The target is a (2Fe-2S)-binding protein from the DPANN group of microbes; proteins of this kind hold an iron-sulfur cluster, typically through cysteines. The sequence shown may be only one domain of it. Every structure and binding effect described here is computed, and none has been measured in a laboratory.

Target sequence: MPKIISAKTKESIEVKEGEKIRDACEKLGVPFCCTNGLCGTCMIDIIEGEKNLSELTESEIDMERDKKHRLGCQCKIKNGDVKISF

The binder is an antibody Fv, a heavy and a light variable domain. Its residues carry the prefixes H: and L:, target residues carry none, and numbering simply runs along each chain as shown.

Starting design, heavy then light chain: VH: QVQLQESGPGLVKPSETLSLTCTVSGYSISPRFSYGWIRQPPGKGLEWIGSIYFRGDTVYNPSLKTRVTISVDTSKNQFSLKLSSVTAADTAVYYCARFPDAAIRRYSSDPDLQEIWGQGTMVTVSS VL: QSALTQPPSASGSPGQSVTISCTGTSSDVGYYNFVSWYQQHPGKAPKLMIYEVSKRSSGVPDRFSGSKSGNTASLTVSGLQAEDEADYYCSSLAKDARHVFGGGTKLTVL

The site combines a cysteine-rich loop, G29 to T41, with a helical stretch around E58, S59, D62 and M63, and strand residues M43, D45 and H69. It offers exposed backbone, some greasy surface and several acids: D45, E58, D62 and E64. In the starting model, H:R32 pairs with E64 and H:R106 with D45, while H:Y53, H:R55 and H:D57 cover the cysteine loop and L:K95 reaches P31. Each design below changes the best design so far.

Problem: H:R55 sits in CDR-H2, against L38 and hydrogen-bonded to S59. If R changes to I at position H:55, is the binder predicted to become less sticky toward the target?

Solution: Yes, less sticky, by prediction. I is greasy and uncharged, so it cannot replace the hydrogen bond to S59, which probably contributes to the loss. The model does not place the new side chain reliably, so its own contacts are unknown. R stays.

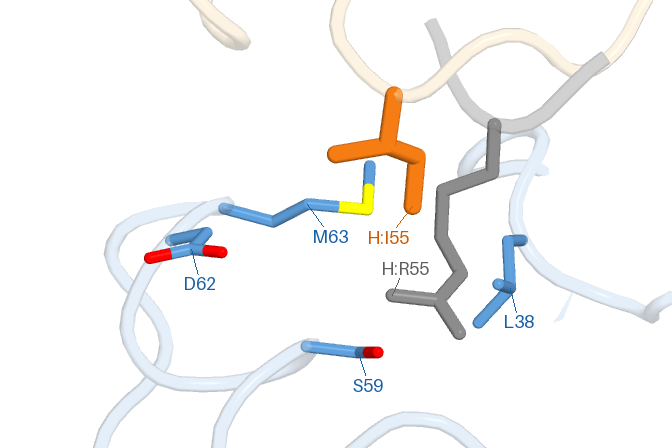
H:R55 (gray) and its replacement I (orange), with target residues L38, S59, D62 and M63 in blue. Dashes in these pictures mark polar contacts in a single prediction; the text follows the consensus of the predictions, so the two can differ.

Problem: H:Y53, also in CDR-H2, lies against C39. Would you expect the Y to K mutation at position H:53 to destabilise the binder–target complex?

Solution: Yes, the complex is predicted to be strongly destabilised. The mutation swaps an aromatic ring for a flexible, charged chain, which is probably a poor substitute beside C39. Again the new side chain has no dependable modelled position, so this remains a tentative reading. Y stays.

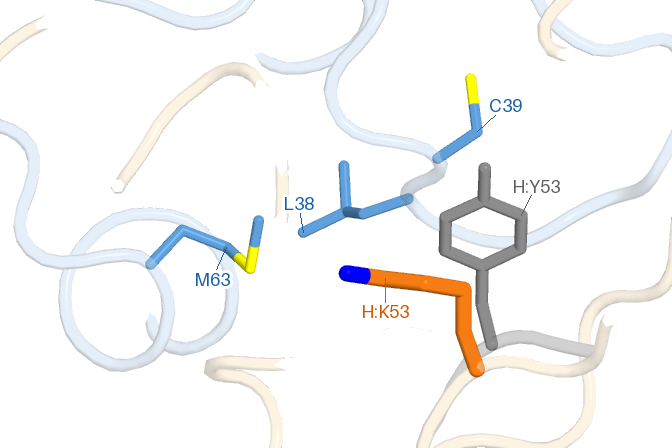
The Y to K mutation at position H:53, with target residues L38, C39 and M63.

Problem: H:A102, in CDR-H3, comes only marginally near M43. Does A to I at position H:102 strengthen, weaken or preserve binding to the target, by your best estimate?

Solution: It strengthens binding, by this computed estimate. The larger I rests against both G40 and M43, and nearby H:D101 gains a hydrogen bond to the backbone of G40. The likely reason is that a bigger greasy side chain covers M43 better than A can. H:I102 joins the best design so far.

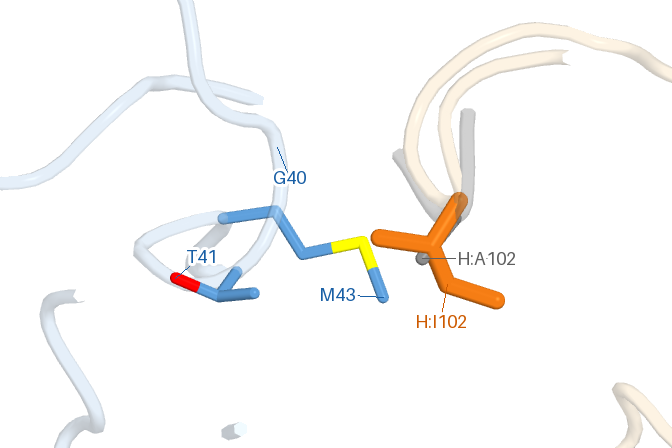
The A to I mutation at position H:102, with target residues G40, T41 and M43.

Problem: H:Y107 is near the tip of CDR-H3, close to H69, but in the current model it holds no lasting contact with the target. With Y to Q at position H:107, is the binder predicted to become less sticky?

Solution: No, about equally sticky, by prediction. Q does lie against H69, yet that contact brings no predicted gain. Since the Y was not holding on firmly here, little may have been lost by removing it. The best design so far keeps Y.

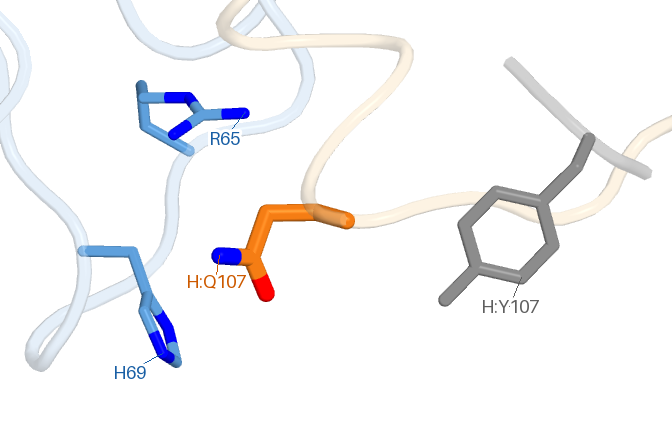
The Y to Q mutation at position H:107, with the earlier binder laid onto the new pose and target residues R65 and H69 drawn.

Problem: L:K95, in CDR-L3, touches P31. Would you expect K to R at position L:95 to destabilise the complex?

Solution: No, the complex is predicted to be stabilised. R keeps the contact with P31 and adds a hydrogen bond to the backbone of G29. Both side chains are positively charged, so the gain plausibly comes from R's greater capacity for hydrogen bonding. L:R95 is carried forward alongside H:I102.

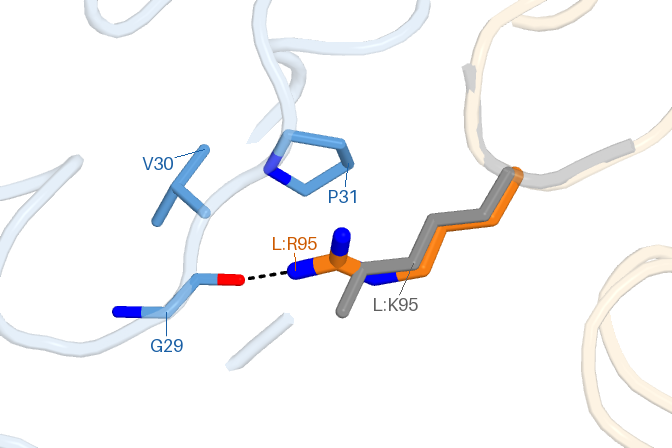
The K to R mutation at position L:95, with target residues G29, V30 and P31.

Problem: H:P31, in CDR-H1, lies against L38 and D62. Does P to Y at position H:31 strengthen, weaken or preserve binding?

Solution: It weakens binding, by this computed estimate, although Y touches more of the target: L38, S59, D62 and M63. The contacts therefore do not explain the result. One possibility is that the much larger ring costs more to accommodate than it returns. P stays.

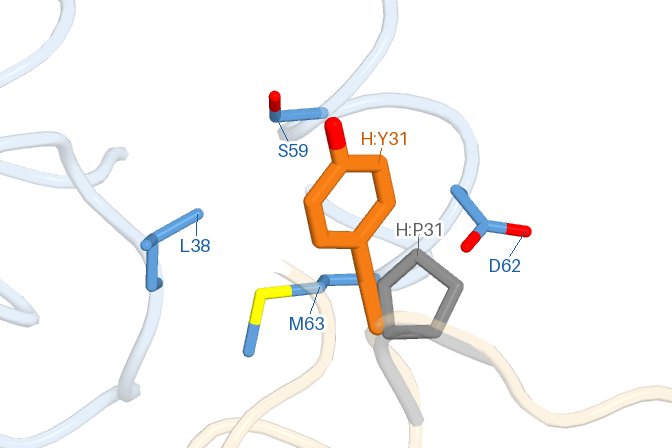
The P to Y mutation at position H:31, with target residues L38, S59, D62 and M63.

Problem: Y to Q at position H:107 now comes up again, this time with L:R95 in place. Is the binder predicted to become less sticky?

Solution: No, about equally sticky once more, by prediction. Q again settles against H69. Elsewhere in the model H:R55 forms a salt bridge with D62, while L:Y32 loses its contact with M43; these shifts may offset each other. The repeat suggests that this position tolerates either side chain, and Y is kept.

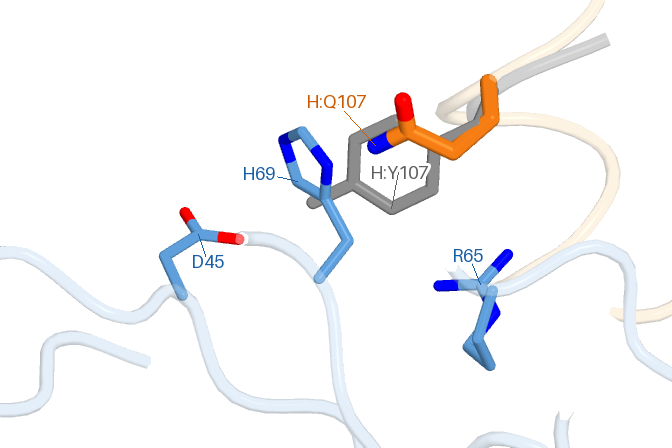
The Y to Q mutation at position H:107 in the design carrying L:R95, with target residues D45, R65 and H69.

Problem: L:R95 now bonds to the backbone of G29 and touches P31. Would you expect R to Y at position L:95 to destabilise the complex?

Solution: Yes, the complex is predicted to be destabilised. Y still covers P31, but the bond to G29 is gone. New contacts elsewhere, H:V59 with C33 and H:R106 with D45, do not rescue the prediction. An aromatic ring is probably no replacement for R's charge and hydrogen bonding here. R stays.

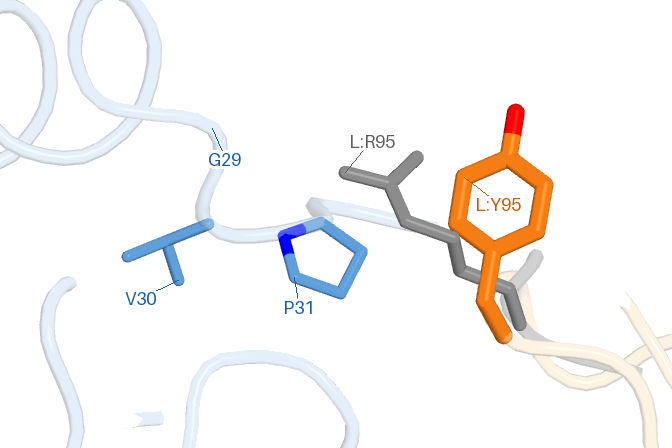
The R to Y mutation at position L:95, with target residues G29, V30 and P31.

Problem: Return to H:R55, which lies against L38 and bonds to S59. Does R to Y at position H:55 strengthen, weaken or preserve binding?

Solution: It roughly preserves binding, by this computed estimate. Y still covers L38 and trades the bond to S59 for one to D62, while H:D101 loses its bond to the backbone of G40. Unlike I, Y can hydrogen-bond, which may be why it holds level. R remains in the best design so far.

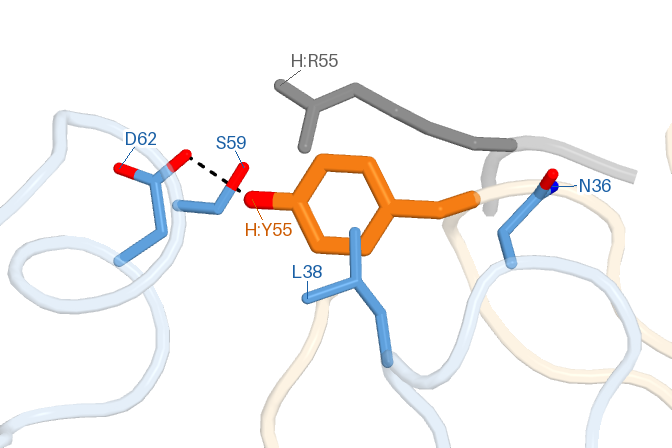
The R to Y mutation at position H:55, with target residues N36, L38, S59 and D62.

Problem: At the same position, H:55, R changes to E, reversing the charge. Is the binder predicted to become less sticky toward the target?

Solution: Yes, much less sticky, by prediction. E still touches L38 but brings a negative charge close to D62, also negative, and repulsion is the likely reason. The model also loses the bond from H:D101 to the backbone of G40 and the contact between L:A97 and C33. R stays.

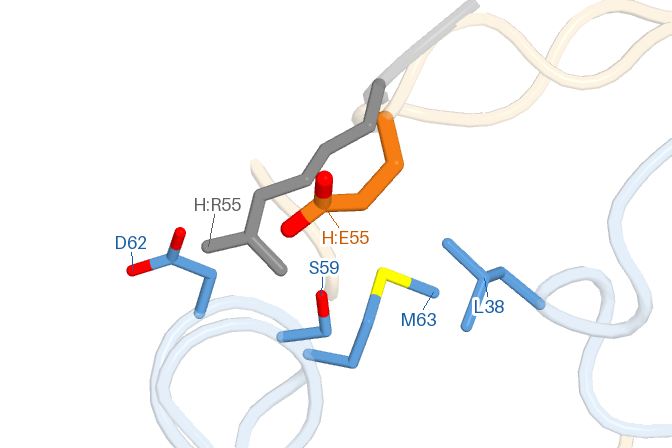
The R to E mutation at position H:55, with the earlier binder laid onto the new pose and target residues L38, S59, D62 and M63 drawn.

Problem: H:D57, in CDR-H2, touches C34 and hydrogen-bonds to the backbone of N36. Would you expect D to F at position H:57 to destabilise the complex?

Solution: Yes, the complex is predicted to be destabilised. F spreads over C33, C34, L38 and C39, and H:R55 gains a salt bridge with D62, yet the prediction still falls. F's side chain cannot hydrogen-bond to N36, and that loss probably outweighs the added greasy contact. D stays.

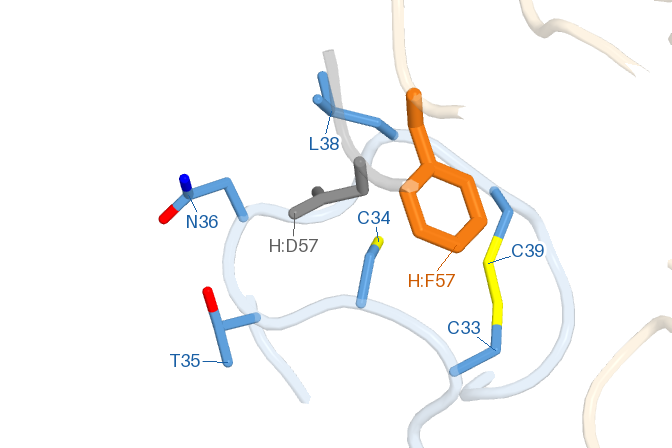
The D to F mutation at position H:57, with target residues C33, C34, T35, N36, L38 and C39.

Problem: L:R95 is mutated again, now from R to L. Does this strengthen, weaken or preserve binding?

Solution: It weakens binding, by this computed estimate. L keeps P31 but, like Y before it, loses the bond to G29. Salt bridges appear elsewhere, H:R55 with D62 and H:R106 with D45, while H:D101 lets go of the backbone of G40. A purely greasy side chain probably wastes the exposed backbone at G29. R stays.

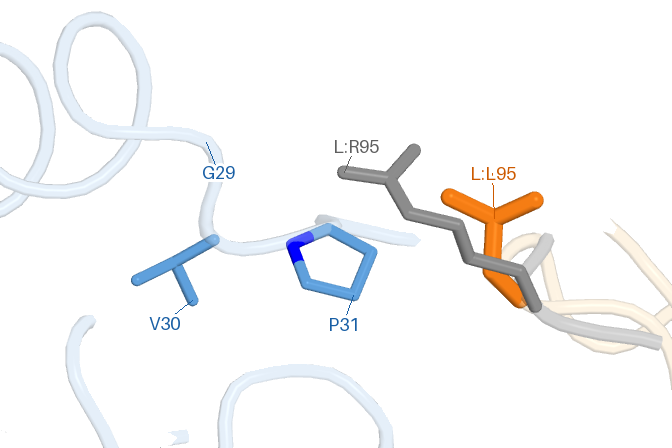
The R to L mutation at position L:95, with target residues G29, V30 and P31.

Problem: H:A103, in CDR-H3, lies against G40 and M43, and its own backbone hydrogen-bonds to R65. With A to K at position H:103, is the binder predicted to become less sticky?

Solution: Yes, much less sticky, by prediction. K is long and positively charged, and it arrives where a small side chain sat, near the likewise positive R65. Size, charge or both may be at fault; the model gives no trustworthy placement to decide between them. A stays.

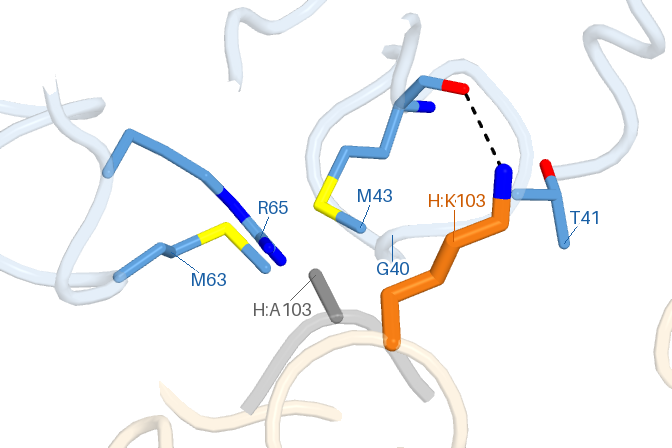
The A to K mutation at position H:103, with target residues G40, T41, M43, M63 and R65.

Problem: Would you expect R to P at position L:95 to destabilise the complex?

Solution: Yes, the complex is predicted to be strongly destabilised. P still touches P31 but has no side-chain group to bond with G29. Other bonds vanish too, including those from H:D57 to the backbone of N36 and from H:R55 to S59, although H:R55 pairs with D62 instead. P's rigidity may also disturb the loop. R stays.

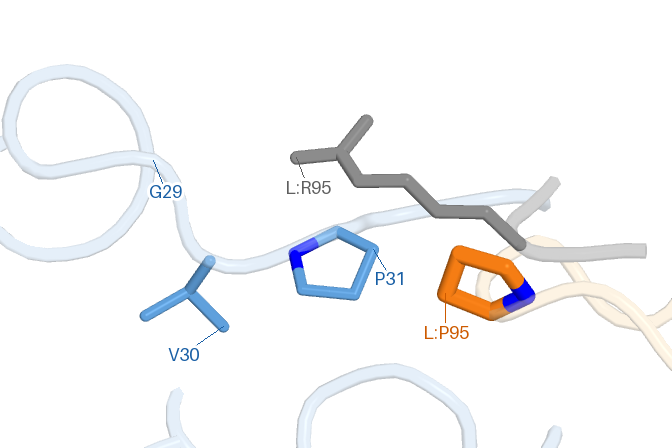
The R to P mutation at position L:95, with target residues G29, V30 and P31.

Problem: H:D101, in CDR-H3, touches M63 and hydrogen-bonds to the backbone of G40. Does D to N at position H:101 strengthen, weaken or preserve binding?

Solution: It strengthens binding, by this computed estimate. N keeps M63 and bonds to the backbone of L38 instead of G40. H:R55 now pairs with D62 and H:R106 with D45, though H:I102 loses G40. Removing a negative charge from an interface facing several acids probably helps. H:N101 joins H:I102 and L:R95 in the best design so far.

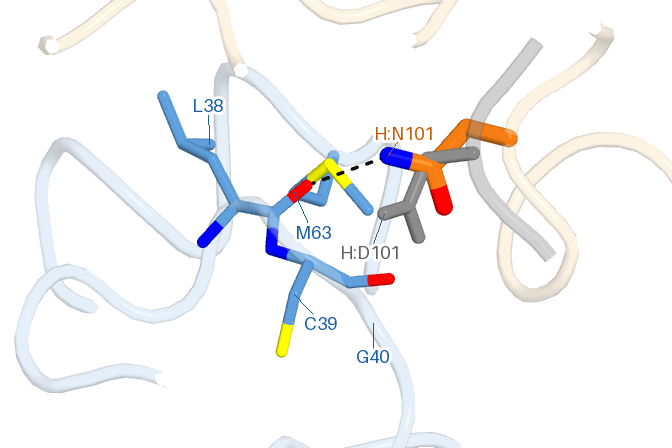
The D to N mutation at position H:101, with target residues L38, C39, G40 and M63.

Problem: H:Q114 lies late in CDR-H3 and has no lasting contact with the target. With Q to D at position H:114, is the binder predicted to become less sticky?

Solution: No, about equally sticky, by prediction. D makes no lasting contact either, so the added negative charge probably sits too far from the target to matter. Q is kept.

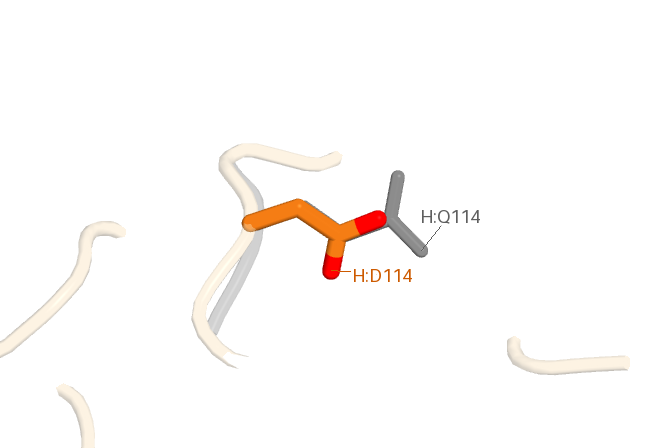
The Q to D mutation at position H:114, where no target residue is close enough to be drawn.

Problem: H:A103 is tested with a greasy side chain, A to L. Would you expect this to destabilise the complex?

Solution: Yes, the complex is predicted to be strongly destabilised, even though L keeps every contact A had, including the backbone bond to R65, and adds M63 and L71. The contacts do not explain the drop. Since K also fared very badly here, a shortage of room is a reasonable suspicion. A stays.

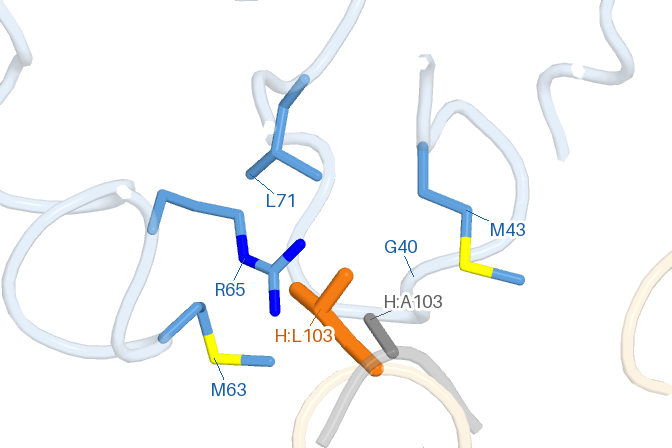
The A to L mutation at position H:103, with target residues G40, M43, M63, R65 and L71.

The overall best design carries A to I at H:102, D to N at H:101 and K to R at L:95. It is predicted to bind far better than the starting design, with moderate confidence in its modelled interface.

Final design, heavy then light chain: VH: QVQLQESGPGLVKPSETLSLTCTVSGYSISPRFSYGWIRQPPGKGLEWIGSIYFRGDTVYNPSLKTRVTISVDTSKNQFSLKLSSVTAADTAVYYCARFPNIAIRRYSSDPDLQEIWGQGTMVTVSS VL: QSALTQPPSASGSPGQSVTISCTGTSSDVGYYNFVSWYQQHPGKAPKLMIYEVSKRSSGVPDRFSGSKSGNTASLTVSGLQAEDEADYYCSSLARDARHVFGGGTKLTVL

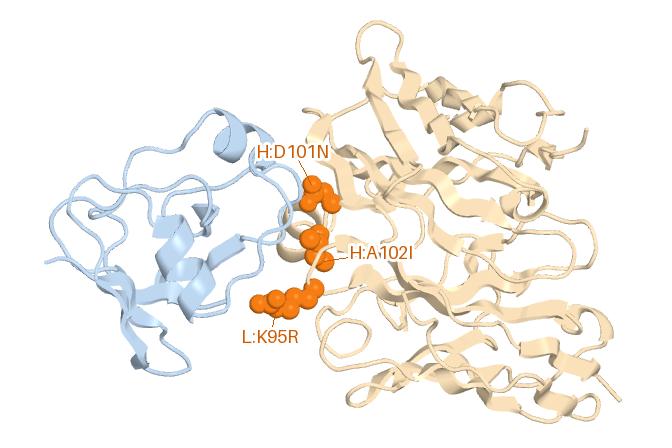
The whole final complex, with the target in pale blue, the binder in pale orange and the side chains that differ from the start as orange spheres.

What does this target want from a binder? The predictions favor polar side chains that reach the exposed backbone of the cysteine loop: R at L:95 for G29, D at H:57 for N36 and N at H:101 for L38. At L:95, Y, L and P all keep P31 yet fare worse, so touching P31 is not enough.

Facing the acidic helix, H:55 favors R, with Y a near equal; greasy I does worse and negative E much worse. H:R32 and H:R106 pair with E64 and D45 in the final model, but neither is mutated here, so their importance is only inferred.

Greasy and aromatic contacts are favored in particular places: I at H:102 against M43, and Y rather than K at H:53 beside L38 and C39. H:103 favors a small A, and H:31 favors P over bulky Y. Positions H:107 and H:114 tolerate the changes tried.

The predictions advise against negative charge near D62, greasy replacements where a side chain bonds to backbone, and bulk at H:103. They also warn against judging a design by how much it touches: at H:31, H:57 and H:103, larger side chains gain contacts and are still predicted to bind worse.